Engineer: The binder, a nanobody, covers a mostly helical surface of the bacterial transcriptional regulator MntR, where hydrophobic and charged side chains mingle.

The target sequence is MNYISPNLEDYLEIIDRLISNGKPATVSAIARMMGISRPSVTQMVAKMIEFELVEHVPYGDVRLTETGREIARKVAERHRLLAQFLRDILGVPPETADMEACELEHSIGADTTARLAAFVQFVGASDSPPEWLERFWKYLETSEMPEFCKECKRLREMENTDG

The starting nanobody is DVQLQESGGGLVQAGGSLRLSCAASGSFLDFFVVGWWRQAPGKEREFVARIISGRHTSLADSVKGRFTISIDSAENTLALQMNRLKPEDTAVYYCFAFSDQDYWGQGTQVTVSS

In silico complex, binder last:
């Protein structure tokens, strides 16, 4: 296989998105949104039922359990934070940032994702960007590396003299 | 290619404790569901405990309060701590992982004597 199949979290996120938008979460709708076959969706729905993440409603709809909803909401939050990192910190155009955040979620581990999310929250704790981030944006524009610490350089020069 | 290997099974007296471990050839953090299932002689394989993405832990009613499931990320092992064991806990215990398909270990025998 050249590609990793959509993972369980992707299904939960899609189901939550359909329901949140007032649309039924049918096998057909999930298959369309994910670009995969209906038999594949049916097989994964069976696994999610086994794991008590979703329930089948009569006539083809799928419904999230409490646990399934909790996981889906955490995945959506993770996506939002990664997109925010790309857009607001790295300066990636918004449409590209949203698309590439999805790809990052599949490529990086949960611990790395949590660290990125924490970093975005930490940087965003203030209403204004930190000075180092403004210098980073200038570096991106000019390709000129800023001088980071004149005071630290002066202090190291004083330490090199025998006293 | 995922390989799962259980250890820690054996014979223990009722009321005793046992700790099962499962080692994987890949990181347990890359699986969406990890857990333990068991099969007693003449019975169907049954769910014991699992951890789902985001560390959502579930245990079978028959083992709640007695068993604890955990992942040691540093050692990359999945553990099942079994306390206050009963003869009805006697079974082959299987490590389980799921991502795009089911992965099963070979099983380890747990025998609880009176």
């Amino acid at each position: 296989m050249n590609y990793i199949s959509p993972n369980l979290e992707d299904y939960l996120e899609i189901i939550d998105r359909l329901i949140s938008n007032g649309k039924p979460a049918t096998v057909s709708a999930i298959a369309r949104m994910m670009g995969i076959s209906r038999p594949s969706v049916t097989q994964m729905v069976a696994k999610m039922i086994e794991f008590e993440l979703v329930e089948h409603v009569p006539y083809g709809d799928v419904r999230l359990t409490e646990t399934g909803r909790e996981i889906a909401r955490k995945v959506a939050e993770r996506h939002r934070l990664l997109a925010q990192f790309l857009r607001d910190i790295l300066g990636v155009p918004p449409e590209t940032a949203d698309m590439e955040a999805c790809e990052l979620e599949h490529s990086i581990g949960a611990d790395t994702t949590a660290r990125l999310a924490a970093f975005v929250q930490f940087v965003g704790a203030s209403d204004s960007p930190p000075e180092w981030l403004e210098r980073f944006w200038k570096y991106l524009e000019t390709s000129e590396m800023p001088e980071f610490c004149k005071e630290c350089k002066r202090l190291r020069e004083m330490e090199n003299t025998d006293g | 290619d995922v390989q799962l290997q259980e250890s820690g099974g054996g014979l223990v007296q009722a009321g005793g404790s046992l700790r099962l471990s499962c080692a994987a050839s890949g990181s347990f953090l890359d699986f969406f569901v990890v857990g333990w299932w068991r099969q007693a002689p003449g019975k169907e394989r049954e769910f014991v405990a699992r951890i789902i993405s985001g560390r959502h832990t579930s245990l079978a009613d028959s083992v709640k309060g007695r068993f604890t499931i955990s992942i040691d990320s540093a050692e990359n092992t999945l553990a099942l701590q079994m306390n206050r064991l009963k003869p009805e806990d006697t079974a082959v215990y299987y490590c389980f992982a799921f991502s795009d398909q089911d992965y099963w270990g070979q099983g380890t025998q747990v025998t609880v004597s009176s």

Analyst: All structures and outcomes here are computed, not measured. Numbering runs sequentially along each chain, without an antibody scheme.

Engineer: Take F32H+H56T. The binder's Phe32, in CDR1, touches target Asn7, Leu8 and Glu9, while its His56, in CDR2, rests on Thr67, Glu70 and Ile71. Is this design predicted to bind worse than the start?

Analyst: Yes, far worse, and it has no reliable placement. Both replacements are smaller and may cover less surface, but their effects can't be separated.

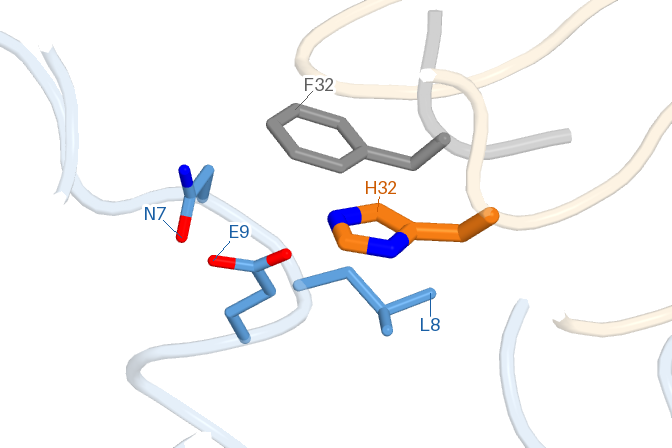
F32H beside target Asn7, Leu8 and Glu9, with the old side chain gray, the new one orange and the target blue. Here and below, any dashes link polar atoms that lie close in one sampled model; the description keeps to bonds found in a majority of the models.

Engineer: Is R50H+F98W a predicted upgrade? Binder Arg50, in CDR2, touches target Phe51, hydrogen-bonds to its backbone and pairs with Glu52. Binder Phe98, in CDR3, contacts Leu8, Met44, Lys47 and Phe51.

Analyst: No, a downgrade. Trp98 keeps those neighbors, but His50 loses both polar bonds, probably for lack of reach and charge. The binder also shifts, bringing its Arg55 near the target's like-charged Arg78.

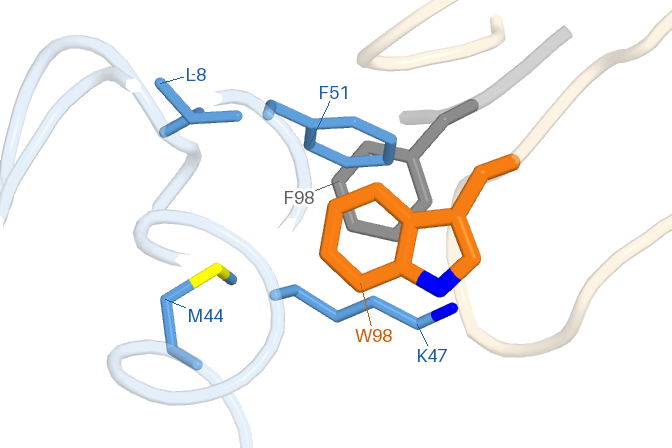
F98W with target Leu8, Met44, Lys47 and Phe51.

Engineer: What is H56F+T57I expected to do to the interaction? Binder His56 lies on target Thr67, Glu70 and Ile71; neighboring Thr57 has no lasting contact.

Analyst: Nothing notable; the predicted interaction holds. Phe56 keeps Glu70 and Ile71, and Ile57 stays unengaged, so another ring seems acceptable at 56. The start remains the baseline, our best design so far.

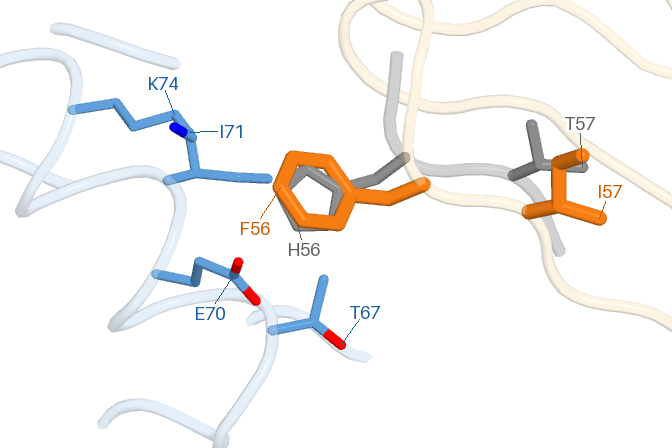
H56F+T57I with target Thr67, Glu70, Ile71 and Lys74.

Engineer: R55E+S58K changes two CDR2 residues that have no consistent target contact. Is predicted binding worse than the baseline's?

Analyst: No, better, and both mutations carry forward. Glu55 forms a salt bridge with target Lys74, and Lys58 another with Glu52. These complementary charges plausibly outweigh binder Ile52 losing touch with Ile71.

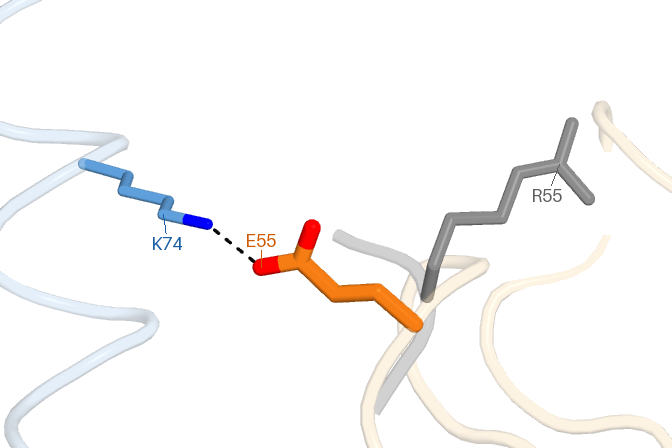
R55E with target Lys74.

Engineer: In this baseline, binder Ile52 touches target Leu53, and Phe98 meets Leu8, Lys47 and Phe51. Is I52L+F98V an upgrade?

Analyst: No, a large predicted downgrade, without a dependable binding orientation. Valine may be too short to fill the ring's space, though the reshaped side chain at 52 could also contribute.

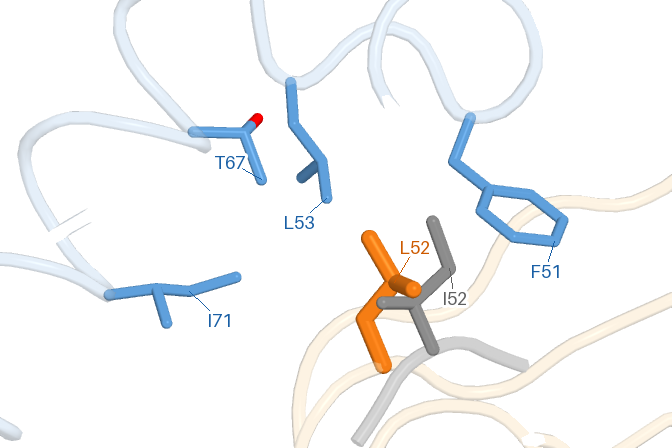
I52L with target Phe51, Leu53, Thr67 and Ile71.

Engineer: Say what S53T+D102W does. Binder Ser53 sits against target Ile71, and Asp102, in CDR3, has a salt bridge to Lys47.

Analyst: It greatly loosens the predicted interaction, leaving the arrangement uncertain. Tryptophan cannot supply the negative charge that suits Lys47, which is one possible cause.

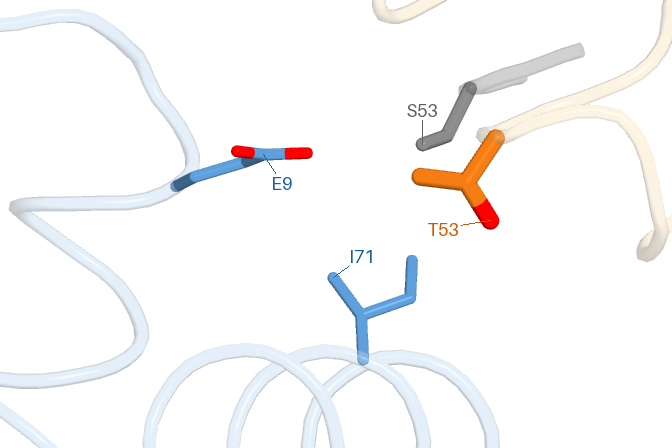
S53T with target Glu9 and Ile71.

Engineer: Binder Phe32 now touches target Leu8, Glu9, Leu53 and Ile71, and Phe98 touches Leu8, Lys47 and Phe51. Does F32P+F98T bind worse?

Analyst: Yes, far worse in the prediction, with no trustworthy complex. Removing both rings probably strips much of the hydrophobic contact around Leu8, and proline may also distort CDR1.

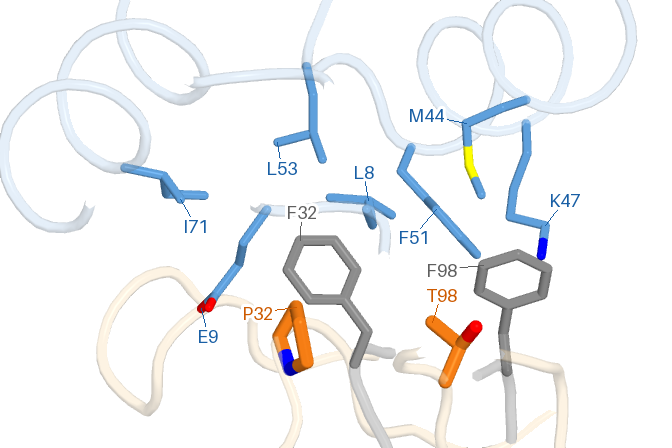
F32P+F98T with target Leu8, Glu9, Met44, Lys47, Phe51, Leu53 and Ile71.

Engineer: Is F32M+R50N+H56N+F96Y an upgrade? On the binder, Phe32 has those same contacts, Arg50 bonds to target Phe51 and Glu52, His56 covers Thr67, Glu70 and Ile71, and CDR3's Phe96 touches Phe51.

Analyst: No, a predicted downgrade. Met32 reaches only Asn7 and Leu8, Asn50 disengages, and Asn56 retains just Ile71, while Tyr96 stays on Phe51. The losses probably add up, but no single mutation can be blamed.

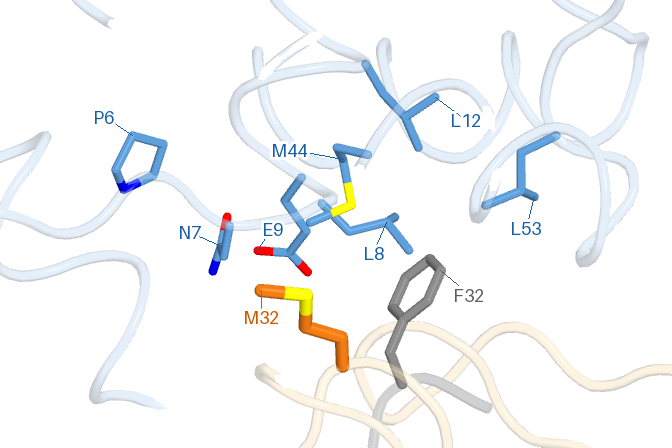
F32M with target Pro6, Asn7, Leu8, Glu9, Leu12, Met44 and Leu53.

Engineer: What does F98L+D102V do? It replaces the binder's ring against target Leu8, Lys47 and Phe51, and its acid paired with Lys47.

Analyst: The modelled interaction loosens sharply, and no placement is convincing. Both replacements are hydrophobic, but this patch may need a flat ring, a negative charge, or both.

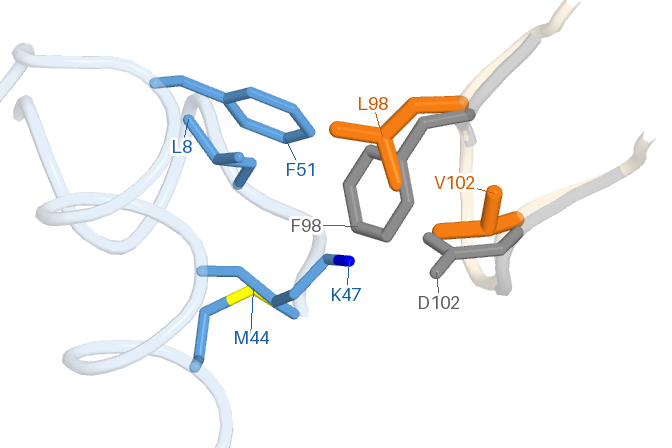
F98L+D102V laid onto the baseline's pose, with target Leu8, Met44, Lys47 and Phe51.

Engineer: Is I52A+S53R+H56Q+D102Y worse than the baseline? Binder Ile52 touches target Leu53, Ser53 touches Ile71, His56 spans Thr67, Glu70 and Ile71, and Asp102 pairs with Lys47.

Analyst: Yes, it is predicted to be much worse, with its position unresolved. It gives up hydrophobic bulk, a ring and an acid together, so it says little about any one mutation.

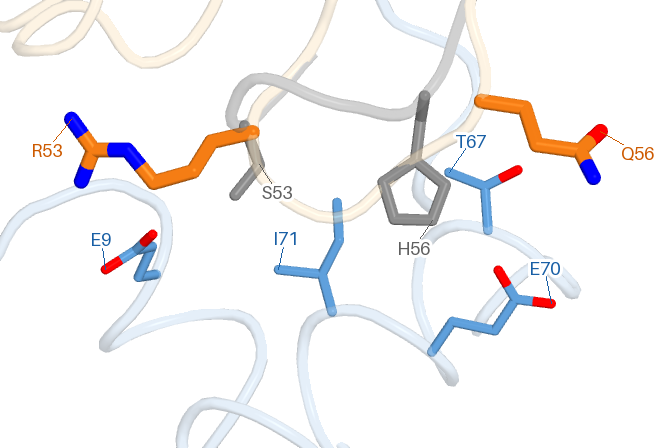
S53R and H56Q laid onto the baseline's pose, with target Glu9, Thr67, Glu70 and Ile71.

Engineer: Binder Val33, in CDR1, contacts target Phe51, and Lys58 pairs with Glu52. Is V33K+K58W an upgrade?

Analyst: No, a steep predicted downgrade, lacking a credible docked structure. Putting a charge against Phe51 may be costly, as may removing the one that complements Glu52.

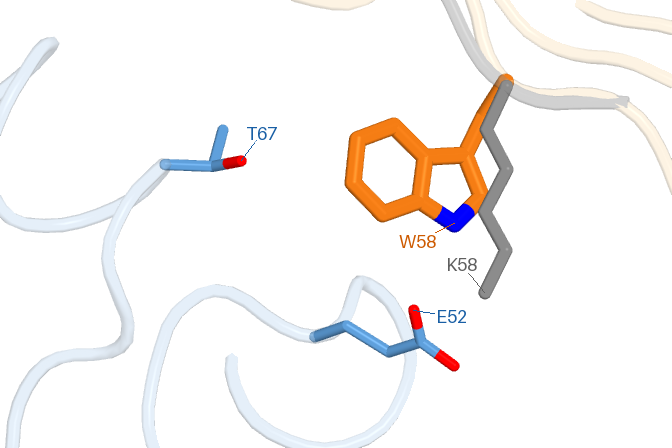
K58W laid onto the baseline's pose, with target Glu52 and Thr67.

Engineer: Say what S53R+H56Y does. Binder Ser53 touches target Ile71, and His56 touches Thr67, Glu70 and Ile71.

Analyst: It tightens the predicted interaction and becomes the baseline. Arg53 keeps Ile71 and forms a salt bridge with Glu9, despite nearing target Arg78. Tyr56 keeps the histidine's contacts and adds a hydrogen bond to Lys74. Both may help, and S53R evidently can be accommodated, although it appeared in the preceding four-mutation design that fared badly.

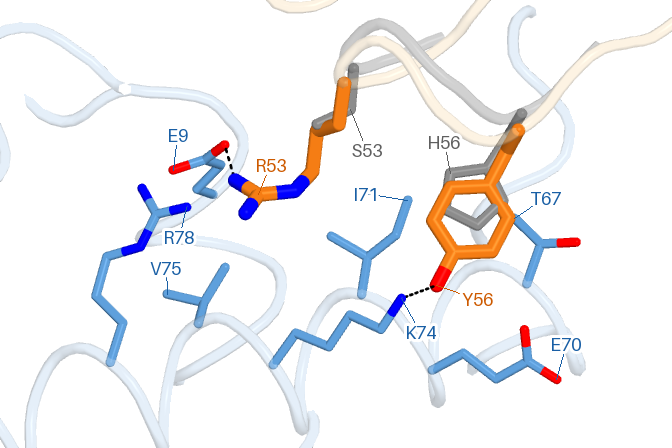
S53R+H56Y with target Glu9, Thr67, Glu70, Ile71, Lys74, Val75 and Arg78.

Engineer: Y56F+D102N alters the binder's hydrogen-bond partner for target Lys74 and its salt-bridge partner for Lys47. Is it worse?

Analyst: Yes, predicted binding is worse. Phe56 preserves the packing but cannot hydrogen-bond to Lys74, and Asn102 offers Lys47 only a neutral hydrogen bond. With shapes so similar, the hydroxyl, the charge or both probably matter.

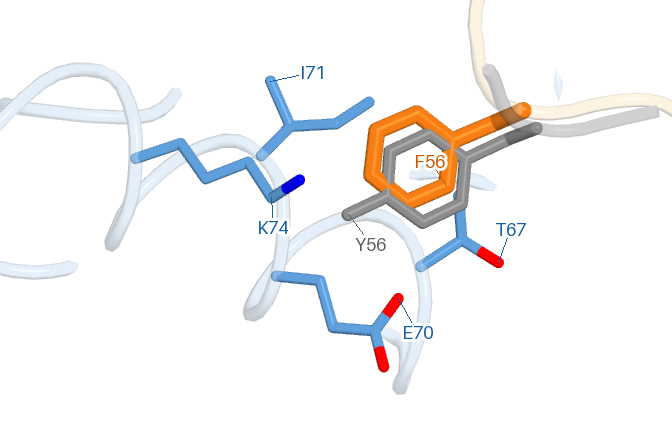
Y56F with target Thr67, Glu70, Ile71 and Lys74.

Engineer: Is V33A+R53K+G54N+F98Y an upgrade? Binder Val33 touches target Phe51, Arg53 meets Glu9 and Ile71, Gly54 has no stable contact, and Phe98 lies against Leu8, Met44, Lys47 and Phe51.

Analyst: Yes, a predicted upgrade, and all four carry forward. Ala33 stays on Phe51, Lys53 keeps the Glu9 bridge but leaves Ile71, Asn54 remains free, and Tyr98 keeps all but Met44. Binder Phe32, Arg50 and Ile52 gain packing against Phe51, with Ile52 leaving Leu53. The smaller alanine may let them close in, though nothing isolates its effect.

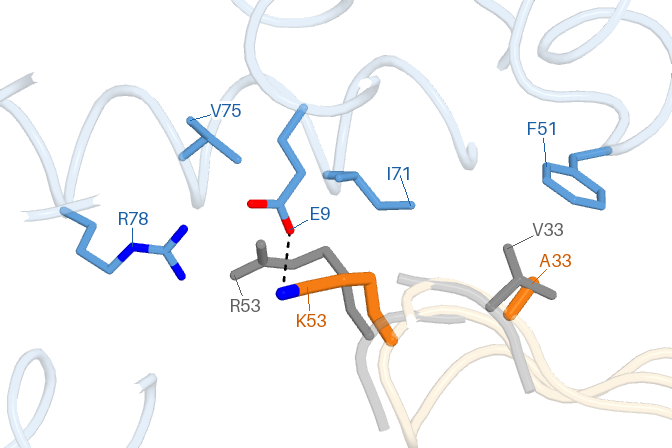
R53K and V33A with target Glu9, Phe51, Ile71, Val75 and Arg78.

Engineer: What does F32G+D102R do? Binder Phe32 now covers target Leu8, Glu9, Phe51 and Leu53, and Asp102 still pairs with Lys47.

Analyst: It loosens the computed interaction drastically, and no clear binding mode emerges. Glycine would leave a gap, while arginine would put a positive charge near Lys47.

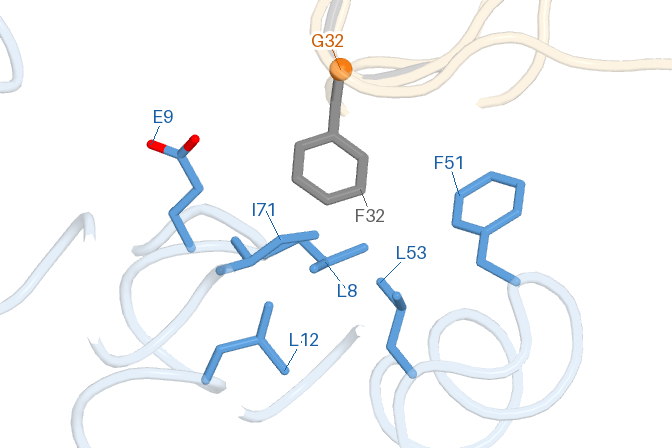
F32G laid onto the baseline's pose, with target Leu8, Glu9, Leu12, Phe51, Leu53 and Ile71.

Engineer: Does F32L+K58H bind worse? It changes that same binder ring on Leu8, Glu9, Phe51 and Leu53, plus the lysine paired with target Glu52.

Analyst: Yes, worse by prediction. Leu32 retains only Leu8 and Phe51. His58 touches Glu52 and hydrogen-bonds to Thr67 but makes no salt bridge, and binder Arg50 moves its backbone bond from Phe51 to Glu50. Reduced coverage and the lost charge pair are likely causes.

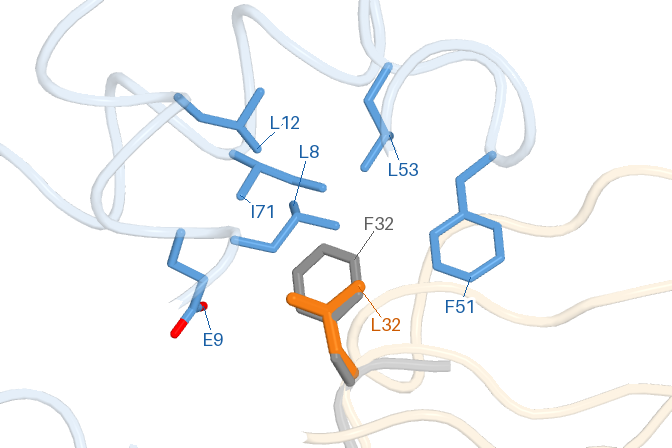
F32L with target Leu8, Glu9, Leu12, Phe51, Leu53 and Ile71.

Engineer: Is F32G+Y98R an upgrade? Binder Phe32 and Tyr98 share target Leu8 and Phe51; Phe32 also meets Glu9 and Leu53, and Tyr98 meets Lys47.

Analyst: No, a severe predicted downgrade, with no settled placement. Both rings disappear from the hydrophobic patch, and Arg98 may also repel Lys47.

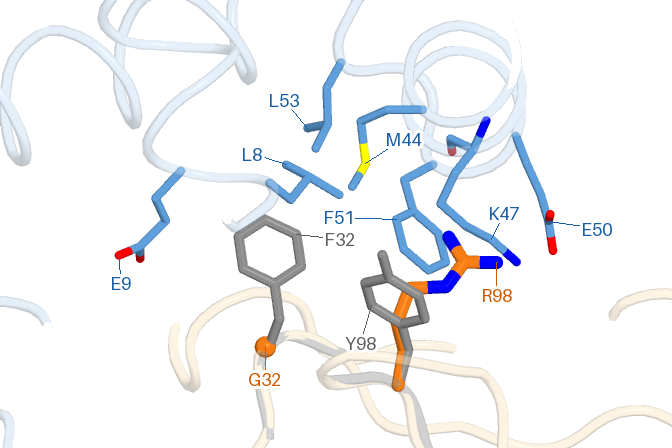
F32G+Y98R laid onto the baseline's pose, with target Leu8, Glu9, Met44, Lys47, Glu50, Phe51 and Leu53.

Engineer: Which design is best overall?

Analyst: The one carrying V33A+S53K+G54N+R55E+H56Y+S58K+F98Y relative to the start. It is predicted to bind far better, with a confidently modelled interface.

Its sequence is DVQLQESGGGLVQAGGSLRLSCAASGSFLDFFAVGWWRQAPGKEREFVARIIKNEYTKLADSVKGRFTISIDSAENTLALQMNRLKPEDTAVYYCFAYSDQDYWGQGTQVTVSS

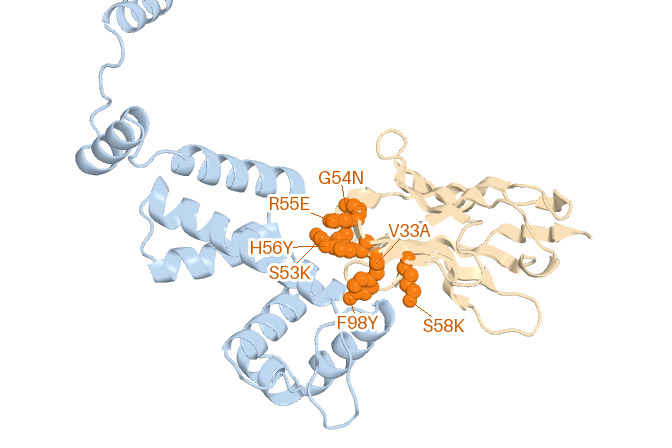
The whole final complex, with the target pale blue, the binder pale orange and side chains that differ from the start as orange spheres.

Engineer: So what does this target want from a binder?

Analyst: The predictions favor a hydrophobic center on target Leu8 and Phe51, covered by binder Phe32 and a phenylalanine or tyrosine at 98, supported by Phe96, Ile52 and a small nonpolar residue at 33. Tyrosine at 56 suits the stretch from Thr67 to Ile71, with its hydroxyl reaching Glu70 and Lys74.

Around that center they favor matched charges: binder Arg50 and Lys58 for target Glu52, lysine or arginine at 53 for Glu9, Glu55 for Lys74, and Asp102 for Lys47. They disfavor removing the rings at 32, 56 or 98, placing a charge at 33, and giving up those salt bridges. Because mutations always come in groups, each preference remains an inference.